# Designing a minibinder for a DsbD N-terminal domain protein

The target is the thiol:disulfide interchange protein DsbD N-terminal domain-containing protein of Anaplasma platys.

Target sequence: MKFLKGTRFALAWGLLLFSSVSCWGSKEADNLDNAYDDHAKVQVVVESYSESKMSLSVAIDVESGWHIYAEDPGDVGMPTKFWFEEDDGIKDLHVTWPEFSRTSVQLGKKVFRSNIYKGVTHFPITFTLLNDTEKQLQLHVSYAVCGEMCIPVSRAFTVEIPENSFNTNAR

Starting binder sequence: MLYAQYYQDKDGVYVEFYDEDEEDGKKRPILQFWLPYDKDFDIPDLTELYKLDEEEEEIVKEFLEEILD

Predicted structure:
Amino acid sequence: MKFLKGTRFALAWGLLLFSSVSCWGSKEADNLDNAYDDHAKVQVVVESYSESKMSLSVAIDVESGWHIYAEDPGDVGMPTKFWFEEDDGIKDLHVTWPEFSRTSVQLGKKVFRSNIYKGVTHFPITFTLLNDTEKQLQLHVSYAVCGEMCIPVSRAFTVEIPENSFNTNAR
Amino acid sequence: MLYAQYYQDKDGVYVEFYDEDEEDGKKRPILQFWLPYDKDFDIPDLTELYKLDEEEEEIVKEFLEEILD
């Protein structure tokens, strides 16, 4: 990564590309095991599977002094996003977004509003499988975790499709 | 010193401009935004949305010409 000095931003593009590619590409392929990365830990848990419908819970545990953004980040910030690959054969992907905190962010002389999550936040995710021959899916999770600086993170998690129906929240 | 970080994905670009103090190495953000590709922004729209002054507007214009073309 190469930093640009001075008052001009004409050659600013490329500084983040190396950093973003390094964060995104080097960590996402292998990680099933709740790895902590860059001031947040992400855990994916299958909650239920029945009649081609799956429920997951994504927990993002953000380090004290840091935060991530809601689906609508407000005036500033990068939206937190969840998706599956286009060819994974799913439909009706729905994320339940928990209530977020509204806060003020000062950038230089300006004050903006942001919609953020701090601490541990759970994101319930439901979807329908279009066929029953798949054994694994890849869930993508991206966010920017911000404290004294912002770090964009993009990761992929292998979701194993259970052979049999179950529901951990049957009550 | 004045630096930029950015991240692009299929949906948009995230940008942060910051100052780094050479004595203590601390980074201080001065301007930050997310530009979704599905919105039709031009410089007047961004100036209104982020309340840019003339210098900030020029910086954003130069940066966007570098990454979005």

All structures and binding effects described here are computed, not measured.

## The loop after helix 1, and helix 2

What does K51N do in the loop after the binder's first helix? It is predicted to weaken binding, so the starting sequence remains the working design. K51 lies against target K110, whereas the variant cannot be placed on the target with confidence. Asparagine may be too short to supply the contact made by lysine's long hydrocarbon stem.

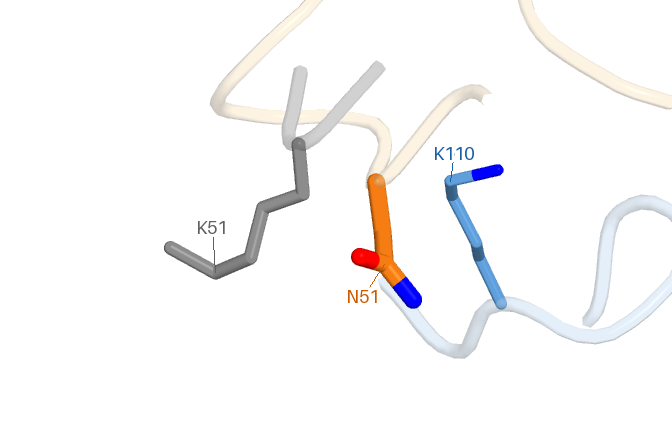
K51N near target K110, with the variant laid onto the earlier pose; the old side chain is gray, the new one orange and the target blue. Only one of the repeated predictions is pictured each time, with dashes for its possible hydrogen bonds; only those that persist from model to model count as bonds in the text.

How does I59L+F63I, in helix 2, fare? The predicted effect is neutral, and the pair is not kept. I59 rests on target F9, L59 only grazes target L4, and position 63 has no lasting contact either way. As the binder shifts, it gains contacts with target G77, M149 and C150 and loses others with F3 and L107, changes that may cancel out.

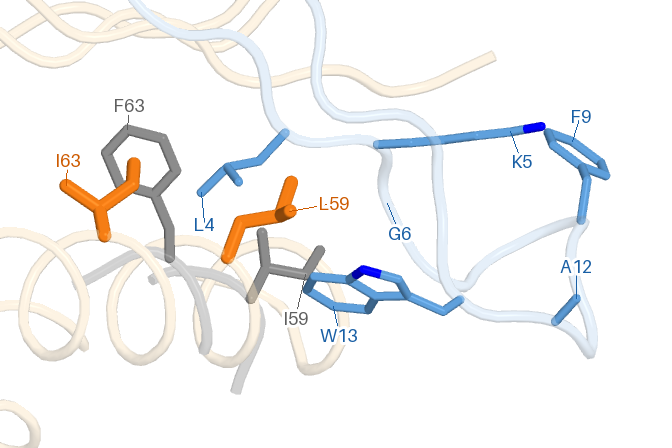
I59L+F63I with target residues including L4, F9 and W13.

## The hairpin of strands 1 and 2, and its surroundings

What happens with D9Y+Y50F, in strand 1 and helix 1? The result is a predicted loss. In the working design, D9 forms a salt bridge with target K81, and Y50 sits against target V76 and F112. The variant removes the charge of one and the hydroxyl of the other, and has no reliable pose. Losing the salt bridge is a plausible cause, but the two effects cannot be separated here.

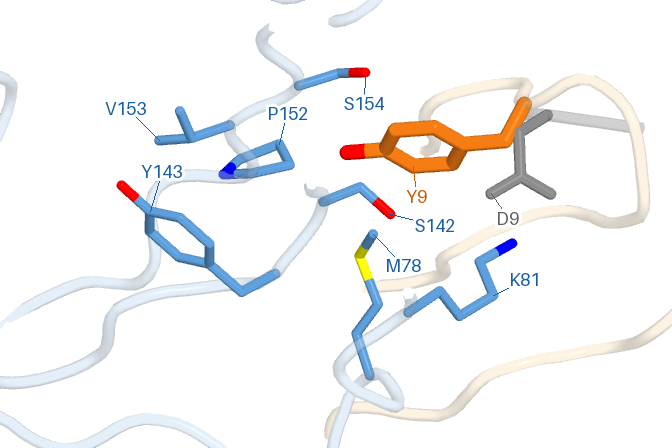
D9Y laid onto the earlier pose, near target M78, K81 and P152.

What about two arginines, K10R+Y14R, in the hairpin loop and strand 2? They are computed to be unfavorable. Beforehand, K10 touches target W83, while Y14 covers target G77, M78 and C150. Afterward, the binder's placement is uncertain. The largely nonpolar patch under Y14 probably suits a ring better than a charge, though K10R may also contribute.

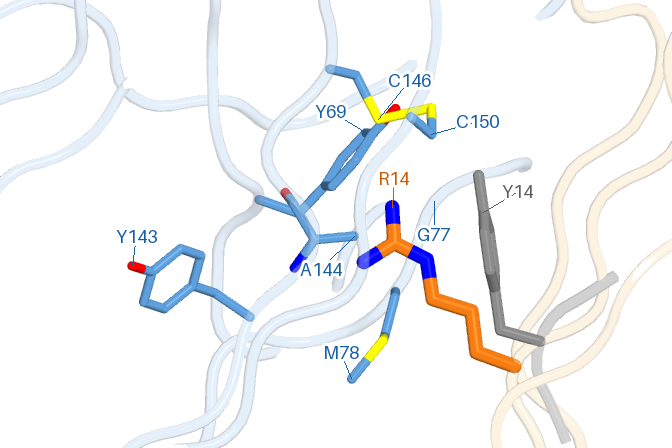
Y14R laid onto the earlier pose, near target G77, M78 and C150.

How does L2D+D11W, in strand 1 and the hairpin loop, affect binding? It brings a predicted gain and becomes the working design. L2 leans on target F9, while D2 only brushes target R8 and F9. Position 11 trades a salt bridge with target K81 for packing against both K81 and W83. The binder also shifts, and its Y50 and K51 gain backbone hydrogen bonds to target K110. A broad indole ring suits a lysine stem and a neighboring tryptophan, which could explain the gain, but neither replacement is tested alone.

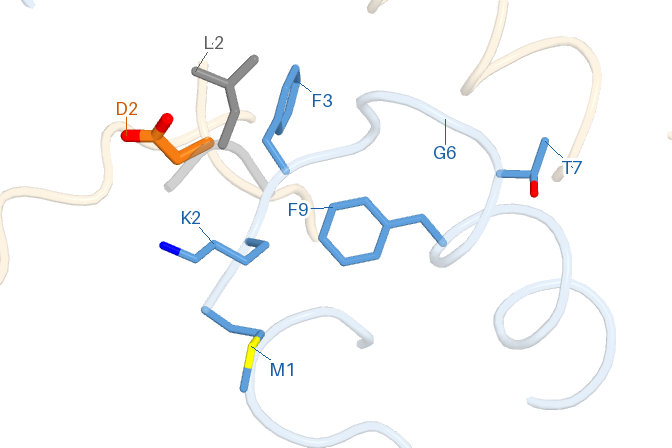
L2D with target residues including F3, T7 and F9.

Does Y3W+Q8I, both in strand 1, make a difference? Predicted binding is about the same, and the working design stands. The faint contacts of Y3 with target F9 and of Q8 with target L17 disappear, and neither new side chain finds a steady partner. Elsewhere, new contacts with target C150 and L107 may offset those that binder Y50 loses with target K110 and F112.

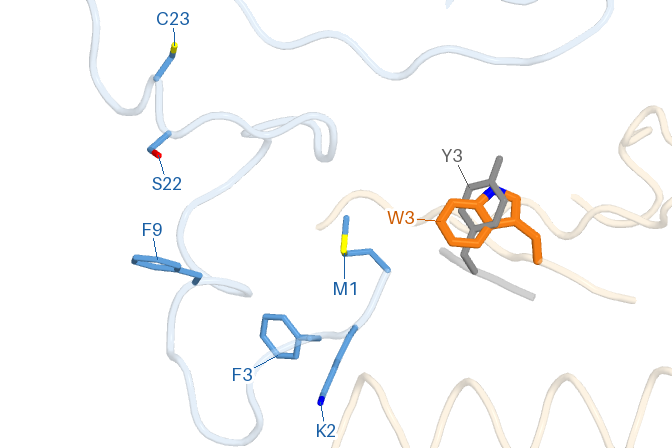
Y3W with target residues including F3, F9 and C23.

What does Y14R do by itself in strand 2? Its predicted effect is negative. Tyrosine lies over target G77 and M78, but arginine retains only M78, and the binder adopts a different pose. Glycine leaves its backbone exposed to a flat ring, so a flexible, charged side chain is probably a poor substitute here. Y14 stays.

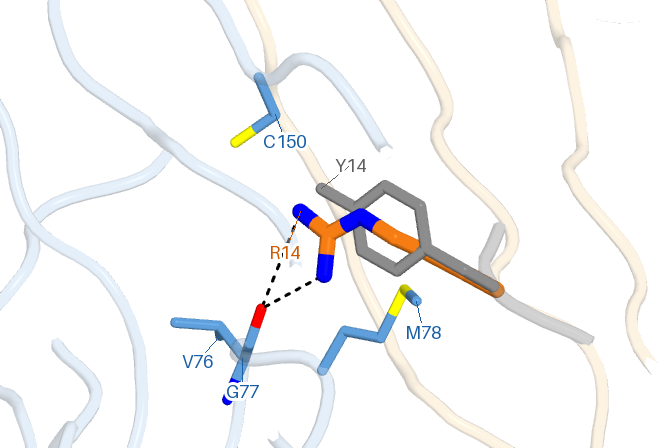
Y14R near target V76, G77, M78 and C150, with the old binder laid onto the new pose.

What follows when D2F makes the start of strand 1 hydrophobic again? Computed binding hardly changes, so D2 is retained. Its light touch on target R8 and F9 gives way to no consistent contact, while binder Y18 gains target M149 and binder I30 loses target G108. This tolerance at position 2 hints, without proving it, that W11 mattered more in the earlier pair.

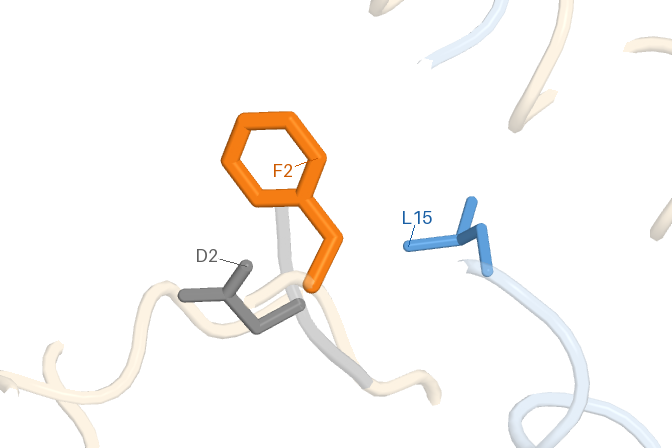
D2F near target L15, with the old binder laid onto the new pose.

How does Q5L+K10W, in strand 1 and the hairpin loop, turn out? It gives a large predicted loss. Q5 only skims target W13, and K10 only skims target W83 and E85, yet with these hydrophobic replacements no dependable pose emerges. Such light contacts do not explain the size of the loss or show which replacement causes it.

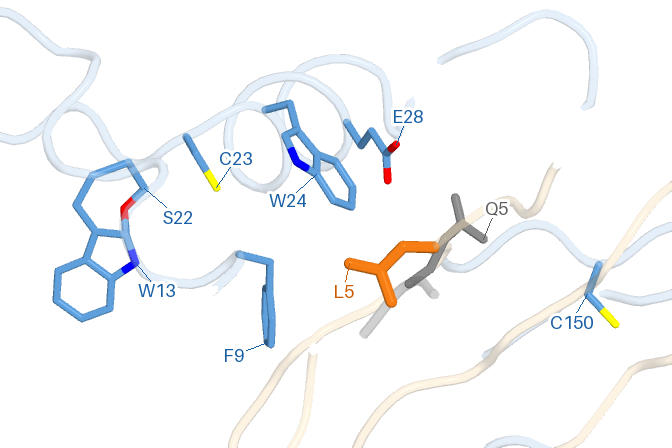
Q5L with target residues including W13, W24 and C150.

## Along strand 1

What comes of removing a hydroxyl with Y7F? This is predicted to strengthen binding, and F7 joins the working design. Y7 contacts target M78, P152 and S154. F7 keeps the first two, and a shift brings binder E16 against target C150. Methionine and proline offer a nonpolar surface, which plausibly favors a ring with no polar group to bury.

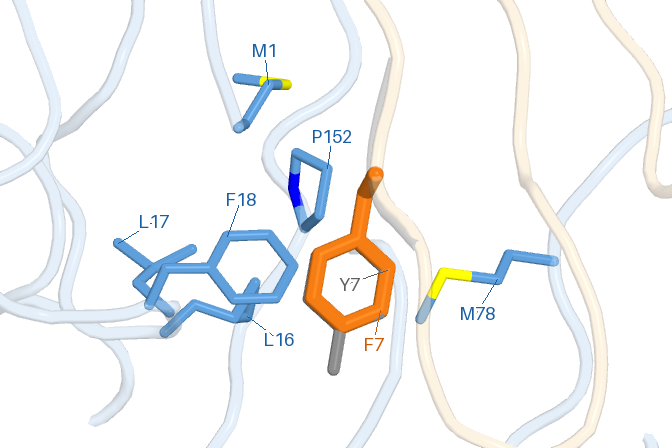
Y7F near target L17, M78 and P152, with the old binder laid onto the new pose.

And what of a ring at the neighboring position, Q8Y? It is computed to be strongly unfavorable. Q8 has no stable contact with the target, and the variant cannot be positioned reliably, so the contacts offer no explanation. A position without a target partner is not necessarily free to change.

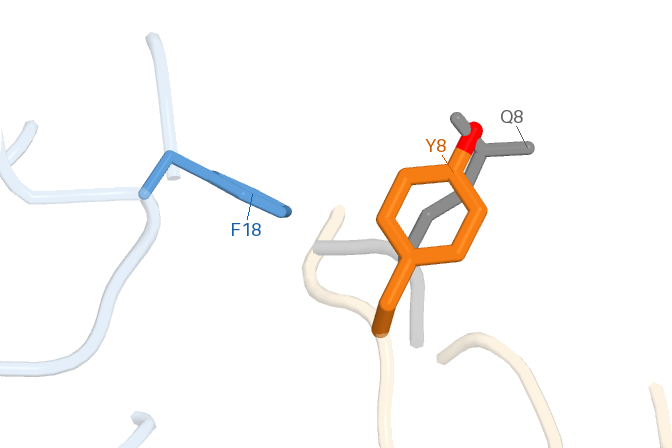
Q8Y laid onto the earlier pose, near target F18.

How does the smaller, polar side chain of Y3N fare? The predicted effect is negative, and Y3 stays. Neither residue holds a contact with the target, but the binder shifts and its Y50 loses the backbone hydrogen bond to target K110. The effect may be indirect: asparagine suits strands less well than tyrosine or the tryptophan tolerated here earlier.

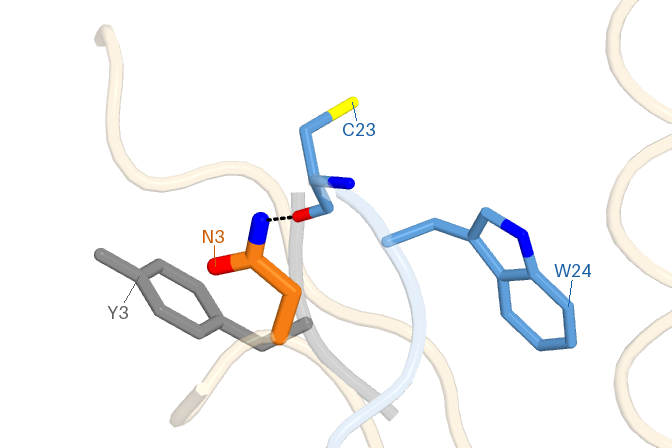
Y3N near target C23 and W24, with the old binder laid onto the new pose.

What does adding a positive charge with Q5K do? It is predicted to weaken binding. Q5 has glancing contacts with target A10 and C150, and K5 has none that persist. Binder E16 also loses its contact with target C150 as the pose moves, which may account for part of the loss.

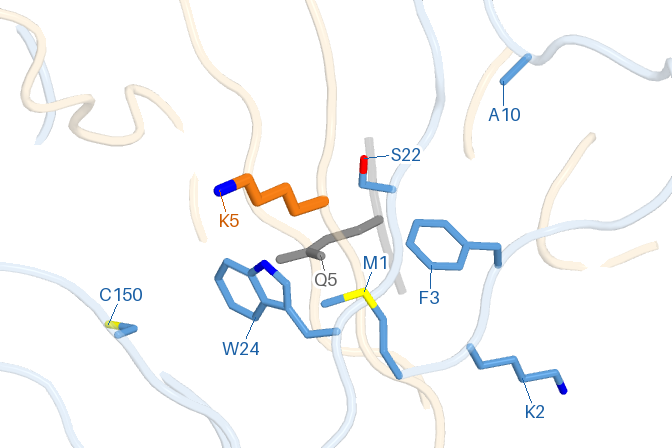
Q5K with target residues including A10, W24 and C150.

## Strand 3 and helix 1

What is the effect of Q32D+L49K, in strand 3 and helix 1 respectively? The pair is computed to be favorable, and both are carried forward. Q32 hydrogen-bonds to target Y69 and touches V76 and L107, whereas D32 hydrogen-bonds to the backbone of target G77. L49 scarcely reaches target F112, whereas K49 lies against target D75.

Aspartate is a good acceptor for a backbone NH, and lysine complements an acidic neighbor, so either could help. In the shifted pose, binder Y14 also gains target A144 and binder L31 gains target F112, while binder K51 loses its packing with target K110.

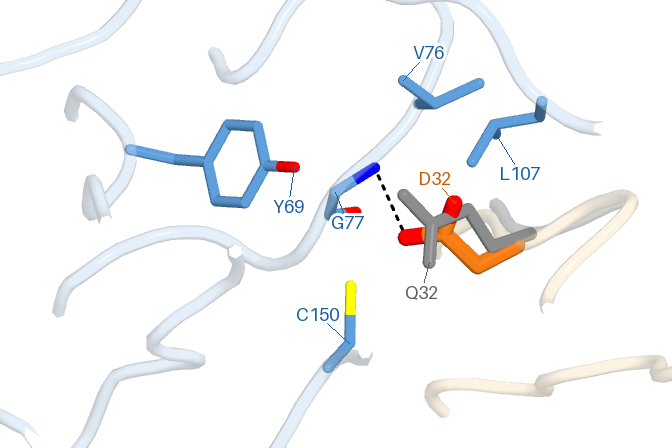
Q32D with target Y69, V76, G77, L107 and C150.

## Strand 1 revisited

How does Q5T compare with the working design? It yields a predicted gain and is kept. The marginal contacts of Q5 with target A10 and C150 vanish, and T5 makes no steady new ones, so contacts do not explain the result. Short, β-branched threonine may support the strand better than glutamine, lysine or leucine does.

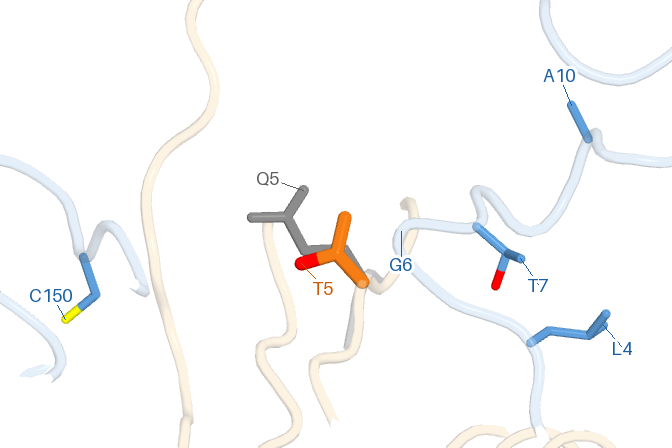
Q5T with target residues including T7, A10 and C150.

What does D9Y do on its own? The outcome is a predicted loss, so D9 remains. Y9 reaches target M78 but gives up the salt bridge with target K81. Meanwhile, binder F7 loses target M78 and S154, and binder E16 loses target C150. The new ring seems to cost a charge pair and disturb existing packing, in line with the earlier result for D9Y+Y50F.

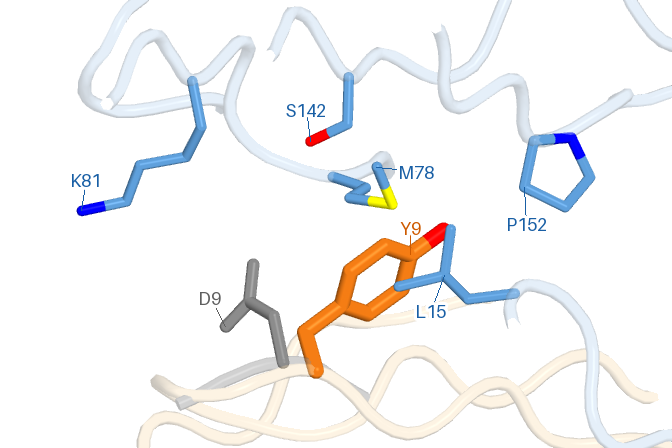
D9Y with target residues including M78, K81 and P152.

## Acidic positions in strand 2 and helix 2

Does removing a charge from strand 2 with E20Q matter? The predicted effect is negligible, and E20 stays. The pose moves, but neither glutamate nor glutamine keeps in touch with the target, which suggests that this charge contributes little to the interface.

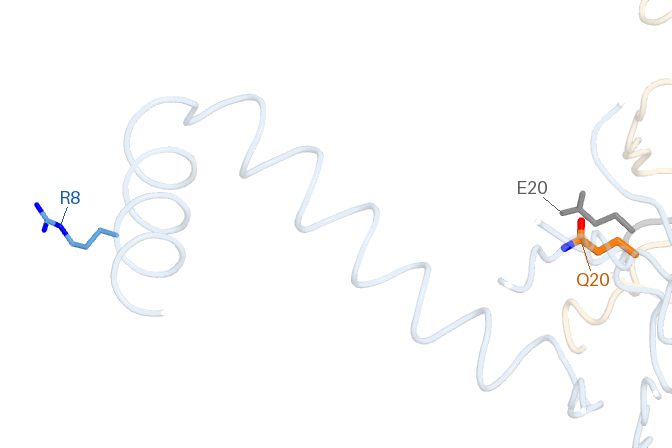
E20Q with target R8.

What about shortening a side chain in helix 2 with E66D? Predicted binding is essentially unchanged, and the replacement is not adopted. The charge is preserved, and neither residue has a regular partner on the target.

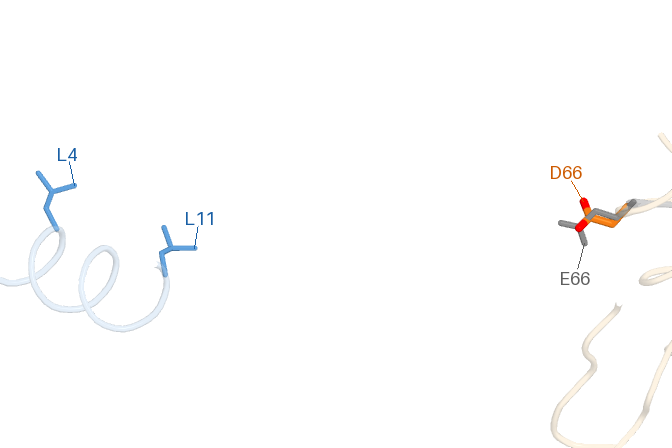
E66D with target L4 and L11.

## What the target wants from a binder

The best design overall carries L2D+Q5T+Y7F+D11W+Q32D+L49K. It shows a large predicted gain over the start, and its interface is modelled with confidence.

Final binder sequence: MDYATYFQDKWGVYVEFYDEDEEDGKKRPILDFWLPYDKDFDIPDLTEKYKLDEEEEEIVKEFLEEILD

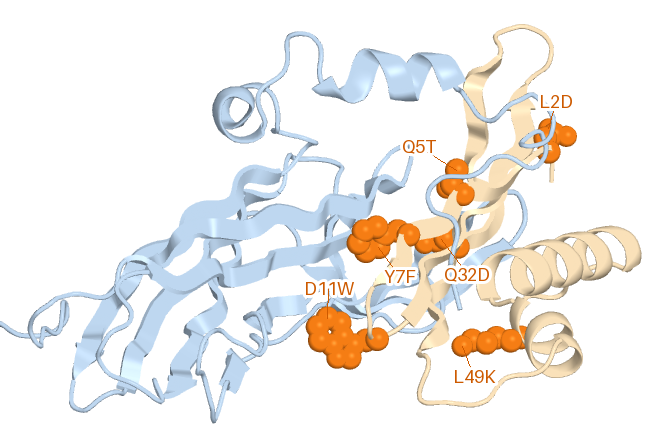
The whole final complex, with the target pale blue, the binder pale orange and the side chains that differ from the start as orange spheres.

The predictions favor aromatic rings around target M78. Binder F7 covers target M78, P152 and S154, binder Y14 covers G77, M78, A144 and P152, and binder W34 covers M78, P79 and K81. Phenylalanine is preferred to tyrosine at position 7, and tyrosine to arginine at 14, while W34 is never varied. Beside this patch, target K81 is best met by an acid at binder position 9, with binder W11 lying against target K81 and W83.

At the target's D75–G77 loop, the favored design uses a short hydrogen-bond acceptor at position 32, a lysine at 49 and a hydrogen bond from Y50 to the D75 backbone. Binder L31 and Y50 meet target F112, and binder K51 and E56 engage target K110 through packing and a salt bridge respectively. Binder E16 and P29 add contacts with target C150 and M149. The support for W11, D32 and K49 comes only from paired replacements.

In the binder's first strand, the predictions also favor threonine at position 5 and an aromatic residue at 3, although neither has a steady target contact. They disfavor trading D9 for tyrosine, Y14 for arginine or K51 for asparagine, and they weigh against Y3N and Q5K. The largest predicted losses come from Q8Y and Q5L+K10W, so even positions that hardly touch the target call for caution when bulky or hydrophobic side chains are introduced.